# Side-chain changes in a minibinder against a hemerythrin-like protein

The target is a hemerythrin-like domain-containing protein from Actinomycetes.

Target sequence: MTETPIDVVDELTADHRAALELLDEVIFSSDPQHRRDTVNTAIAEVVRHTVAEKVYLHPSMQSHLPDGDEAVQHDIAEHALLEQVMKDLGQVEVRDPEFHRLVEAMRKALREHAEHQEHHRFPHLREHVPAEELARLHAQVTHAKQAAPTRPHRDAPHAEPLHKTVDPGAGMVDRLRERLTARAHDDIDPEAIDQP

Starting binder: MSQKVIDFVAEQIKELGVEFTAKQFQKFLKAGRDAKAQAESPEELEAAKDELIERFMSVIDLPEEKREPVRQILREILAML

In silico complex, binder last:
């Protein structure tokens, strides 16, 4: 074994890069339909990412980190900030000057979330969480993502992107979060789906 | 304009301590080519270039003293397209 196996930290880091790249694409595009579709794809990727953290990562943080409860509370606060910007984006037309400002706000909030996780949280997780558990979480997150793709795939080019499985607009974030959370809990523990 | 010249200028920006990805820069260049192809007047083209420069400035992180030199480099890059 000459290389460390890919783990959930690596996967969540890749999520940050993918979502930021989509926001860069929105920022540099002039086509309104492309801007709307691309921002909706980015929103779906961020919601899928934050649900994966909530369902898979946060329990492991609480079990293994000395400051696990505080760390989870911090991540929840960052997620709430991101979700509010994304909800605001769903209410604004692409041609409205506020759309561009909200895209930049989303990008800034996502970048700050990513930098904090990558420089603080993720190294801390690797110090305290067994490598075998990080690899197992990676497998769980990968499986969940295969059931909820955000983009056309070479292996399934006709699968509907996640953002198109719900009605667009202000409620899209909540509908995506609710759908993804329910599916993730079914995958781990079907009886847990009735928890608040 | 030659891709080699554009690549050299991009390296000059990176030597100022500016971090950006090749993908970000390629998106900037594509948007510049699109603006040139779509503009219907010199005034429209210059406005599109100015907006594009500010969009690139928004995705990078720079000390204040480096911002205007980078804007000028980006303006020269867009003029080469």

All structures and binding outcomes here are computational predictions, and none has been measured.

## Design 1

Problem. Binder Lys27, in helix 2, lies against target Asp24, Glu25 and Phe28, forming a salt bridge with Glu25. Is predicted binding lower or higher after Lys27→Ile?

Solution. Much lower, so the starting binder remains the incumbent, the best design so far. No reliable pose emerges. Isoleucine branches next to the backbone and may fit this helical site poorly.

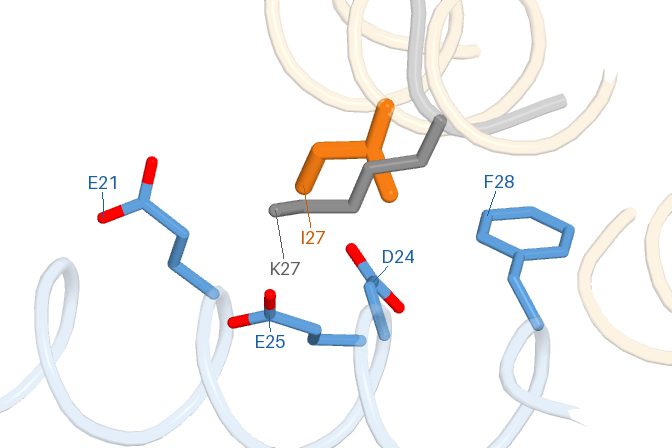
Lys27→Ile, old side chain gray and new orange, with target Glu21, Asp24, Glu25 and Phe28 in blue. These views use one predicted model apiece and draw its polar contacts as dashes; a bond that most other predictions lack is treated as absent in the text.

## Design 2

Problem. Binder Val59, in helix 3, touches target Ile27, Phe28 and Arg107, and its backbone hydrogen-bonds to that arginine. Could Val59→Tyr cost the binder some grip?

Solution. Yes, the predicted grip loosens. The complex is uncertain, but tyrosine may be too large for valine's place.

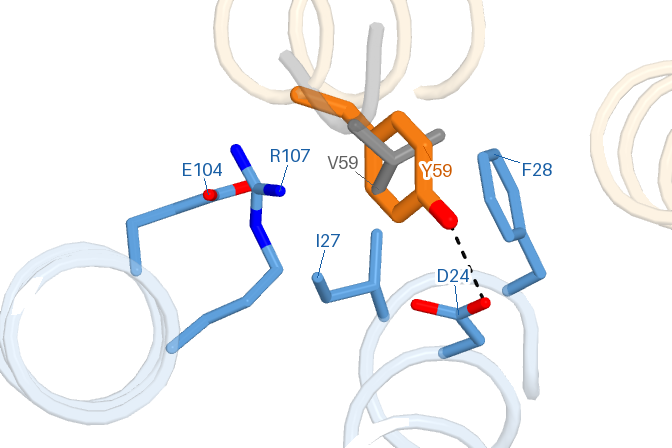
Val59→Tyr near target Ile27, Phe28 and Arg107.

## Design 3

Problem. Binder Leu52, in helix 3, rests against target Phe28. Is Leu52→Arg good or bad for binding?

Solution. Very bad, by prediction, and the binder has no dependable placement. A charged group probably substitutes poorly for leucine's nonpolar surface beside the ring.

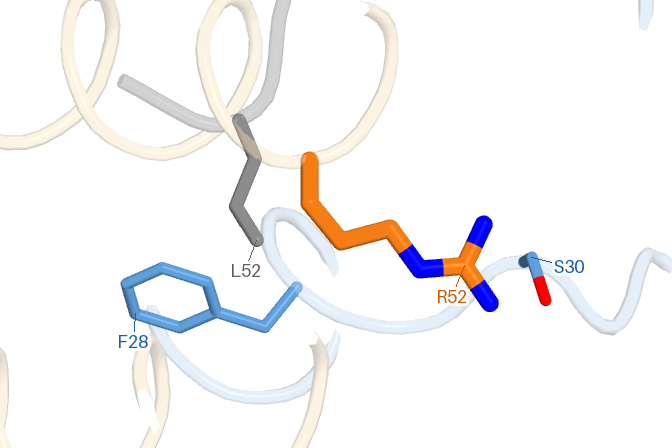
Leu52→Arg near target Phe28 and Ser30.

## Design 4

Problem. Binder Val59 meets target Ile27, Phe28 and Arg107. What does Val59→Ser do to affinity?

Solution. It sharply reduces predicted affinity and leaves the pose unsettled. Small, polar serine presumably cannot cover the hydrophobic patch as valine does.

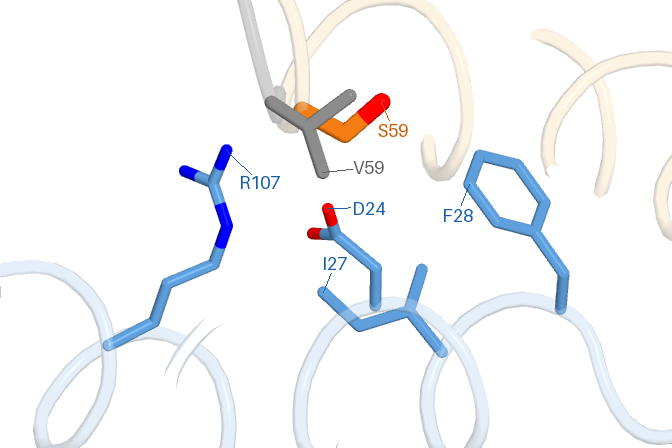
Val59→Ser beside target Asp24, Ile27, Phe28 and Arg107.

## Design 5

Problem. Binder Phe56, in helix 3, contacts target Phe28. Is binding diminished in the Phe56→Tyr variant?

Solution. Yes, computed binding is diminished. No trustworthy geometry shows why, though the added hydroxyl may be costly to bury.

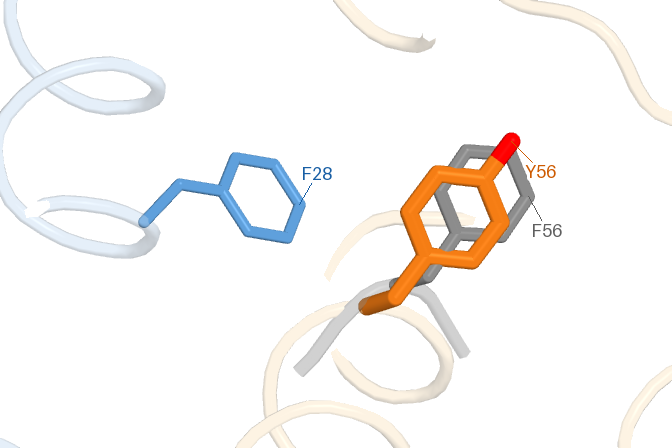
Phe56→Tyr beside target Phe28.

## Design 6

Problem. Binder Arg55, in helix 3, touches target Ile27, Phe28 and His100, hydrogen-bonds to the Ile27 backbone and sits near target Arg35. Is binding lower or higher after Arg55→Tyr?

Solution. Far lower in the prediction, with no convincing pose. A rigid ring may be unable to reproduce the flexible arginine's hydrogen bond.

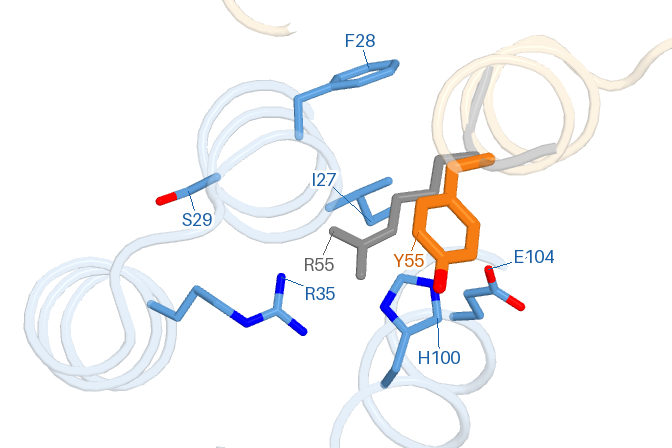
Arg55→Tyr, laid onto the incumbent's pose, near target Ile27, Phe28, Arg35 and His100.

## Design 7

Problem. Binder Val59 sits against target Ile27, Phe28 and Arg107. Could Val59→Lys weaken the binder's hold?

Solution. Yes, the modelled hold weakens greatly. The arrangement is unresolved, but lysine would plausibly bring a positive charge to a nonpolar patch bordered by target Arg107.

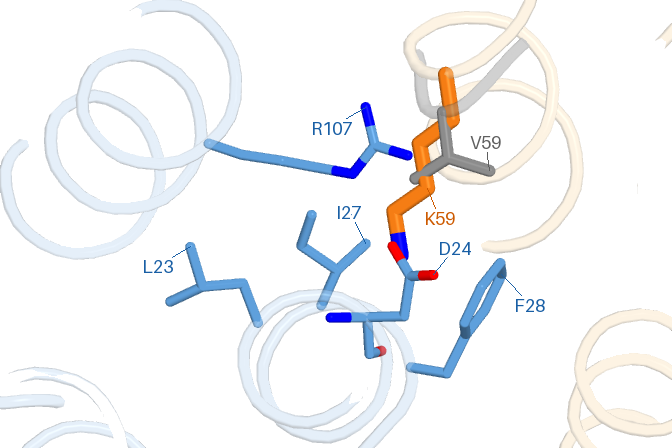
Val59→Lys, laid onto the incumbent's pose, near target Ile27, Phe28 and Arg107.

## Design 8

Problem. Binder Arg55 hydrogen-bonds to the backbone of target Ile27, close to the like charge of target Arg35. Good or bad for binding: Arg55→Lys?

Solution. Good, as computed, and this design becomes the incumbent. Lysine keeps the hydrogen bond and packing with target Ile27, and its charge is no longer close to Arg35. The shorter side chain probably eases repulsion.

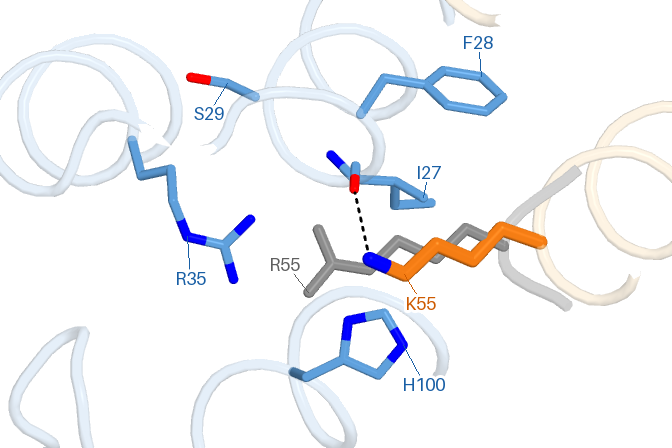
Arg55→Lys near target Ile27, Phe28, Arg35 and His100.

## Design 9

Problem. With Lys55 in place, binder Lys27 still touches target Asp24 and Phe28 and pairs with Glu25. What does Lys27→Leu do to affinity?

Solution. It raises predicted affinity greatly, and the change is kept. Leucine touches the same residues, while binder Lys23 takes up a salt bridge with target Glu25. Leucine branches farther from the backbone than isoleucine and suits helices better, which may explain their opposite outcomes.

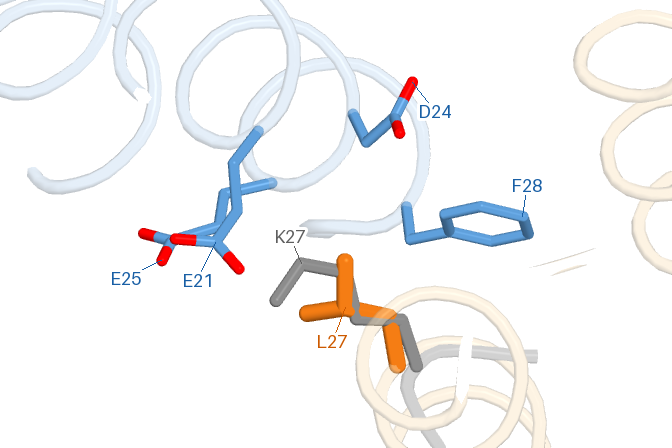
Lys27→Leu beside target Asp24, Glu25 and Phe28.

## Design 10

Problem. In the Arg55→Lys/Lys27→Leu incumbent, binder Phe56 still meets target Phe28. Does Phe56→Tyr diminish binding here?

Solution. Yes, predicted binding falls steeply. Tyrosine retains the contact, so the contacts do not explain the loss. A cost for burying the hydroxyl remains plausible.

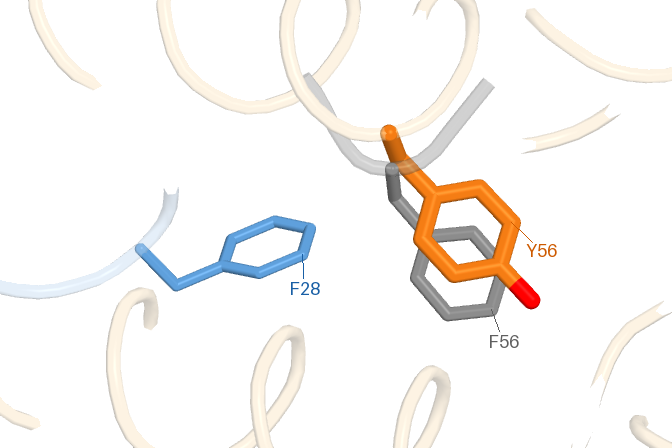
Phe56→Tyr next to target Phe28.

## Design 11

Problem. The incumbent's Val59 contacts target Ile27, Phe28 and Arg107. Is binding lower or higher after Val59→Tyr in this background?

Solution. Much lower, as modelled. Tyrosine hydrogen-bonds to target Asp24 but loses the Ile27 contact and the backbone bond to Arg107. Salt bridges from binder Lys23 to target Glu25 and binder Asp61 to target Arg111 also disappear, suggesting that the bulky ring shifts the interface.

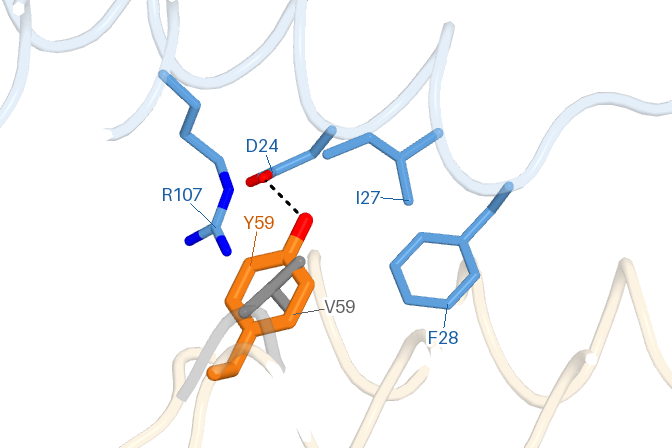
Val59→Tyr among target Asp24, Ile27, Phe28 and Arg107.

## Design 12

Problem. Binder Gln24, in helix 2, hydrogen-bonds to target Asp24. Could Gln24→Glu cost the binder some grip?

Solution. Yes, much of the predicted grip is lost, along with any reliable pose. Glutamate lacks the amide's hydrogen-bond donor and probably repels the aspartate.

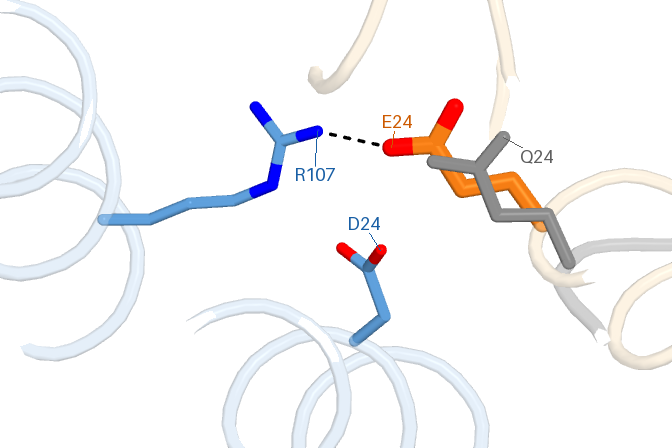
Gln24→Glu near target Asp24 and Arg107.

## Design 13

Problem. Binder Ser41 lies in a loop and makes no lasting contact with the target. Is Ser41→Thr good or bad for binding?

Solution. Neither: predicted binding is about the same, and the incumbent stays. Threonine also makes no persistent contact, which likely explains the result, although binder Val59 gains a contact with target Asp24.

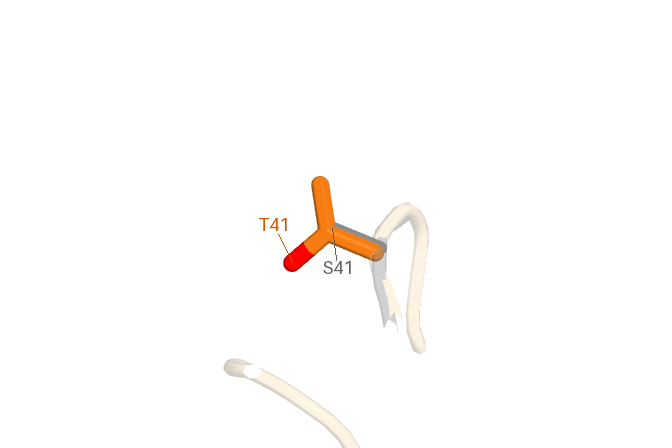
Ser41→Thr, with no target residue near enough to draw.

## Design 14

Problem. Binder Leu27 lies against target Asp24, Glu25 and Phe28. What does Leu27→Phe do to affinity?

Solution. It leaves expected affinity essentially alone, so leucine stays. The ring keeps those contacts and reaches target Glu21, but binder Lys23 loses its bridge to target Glu25. Gain and loss may cancel.

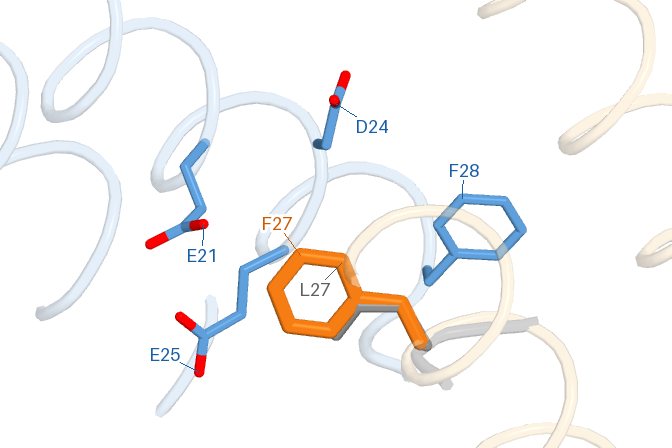
Leu27→Phe beside target Glu21, Asp24, Glu25 and Phe28.

## Design 15

Problem. Binder Ser58, in helix 3, only grazes target Glu104 and Arg107. Is binding diminished in the Ser58→Phe variant?

Solution. No, predicted binding is enhanced, making this the incumbent. Phenylalanine settles against target Ile27, Glu104 and Arg107, and binder Val59 gains contact with target Asp24. The ring probably fills space that serine leaves open.

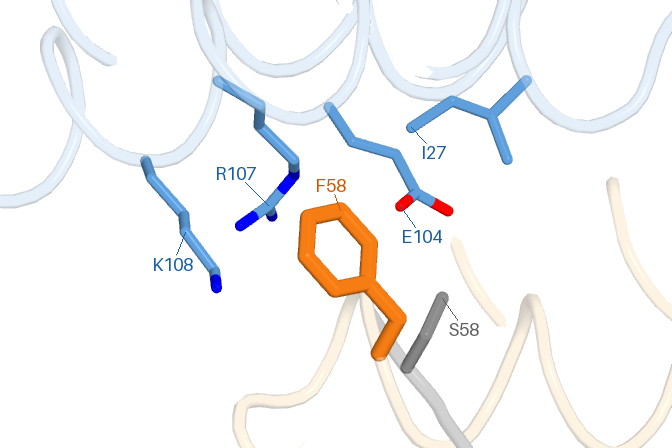
Ser58→Phe near target Ile27, Glu104 and Arg107.

## Design 16

Problem. Binder Phe58 rests on target Ile27, Glu104 and Arg107. Is binding lower or higher after Phe58→Leu?

Solution. Lower, by prediction, so phenylalanine stays. Leucine touches only target Glu104, suggesting that this site rewards the ring's reach and breadth as well as its hydrophobicity.

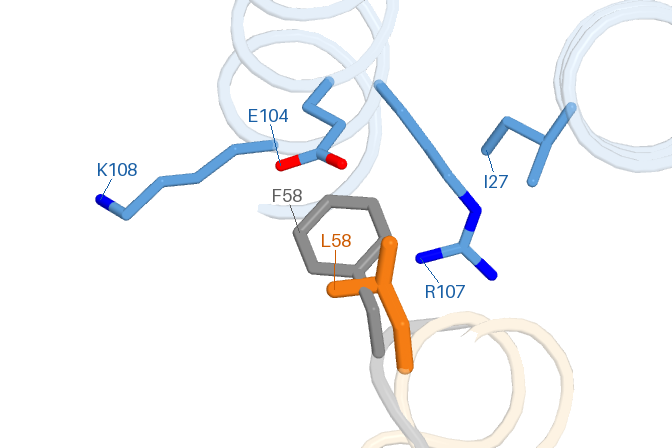
Phe58→Leu near target Ile27, Glu104 and Arg107.

## Design 17

Problem. Binder Val59 now touches target Asp24, Ile27, Phe28 and Arg107. Could Val59→Ala loosen the binder's grip?

Solution. Yes, the computed grip loosens, and valine stays. Alanine keeps only the packing against target Phe28 and the backbone bond to Arg107, while binder Ala31 loses touch with target Phe28. A lone methyl group seems too small for this space.

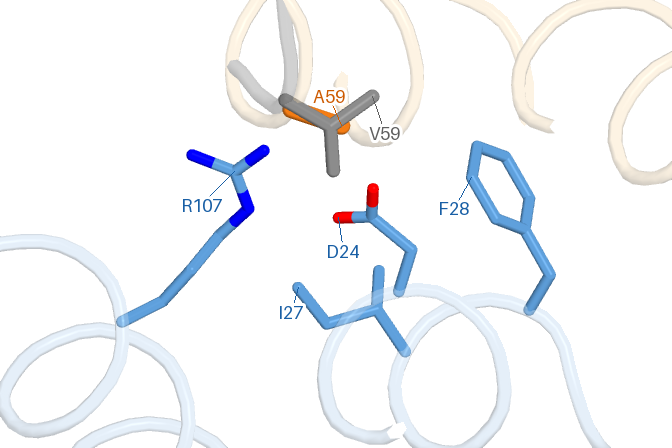
Val59→Ala among target Asp24, Ile27, Phe28 and Arg107.

## What the target wants

The best design carries Lys27→Leu/Arg55→Lys/Ser58→Phe. It is predicted to bind far better than the starting binder, with a confidently modelled interface.

Final sequence: MSQKVIDFVAEQIKELGVEFTAKQFQLFLKAGRDAKAQAESPEELEAAKDELIEKFMFVIDLPEEKREPVRQILREILAML

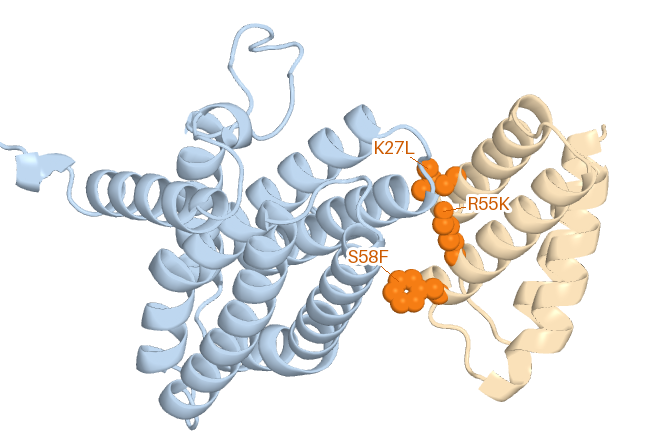
The final complex, target pale blue and binder pale orange, with the changed side chains as orange spheres.

The predictions favor nonpolar cover for target Ile27 and Phe28. Binder Leu27, Phe28, Ala31, Leu52, Phe56 and Val59 surround the target's Phe28, while binder Phe58 extends the packing over target Ile27, Glu104 and Arg107. Shape matters: the binder fares best with leucine or phenylalanine at 27, phenylalanine at 56 and 58, and compact valine at 59.

Around that patch, they favor complementary polar groups. Binder Gln24 hydrogen-bonds to target Asp24, and binder Lys55 to the backbone of target Ile27. Salt bridges join binder Lys23 to target Glu25, and binder Asp61 to target Arg107 and Arg111, although neither binder position is varied here.

On the binder, the predictions argue against isoleucine at 27, negative charge at 24, arginine at 52, tyrosine at 55 or 56, and a bulky, polar or smaller replacement for Val59.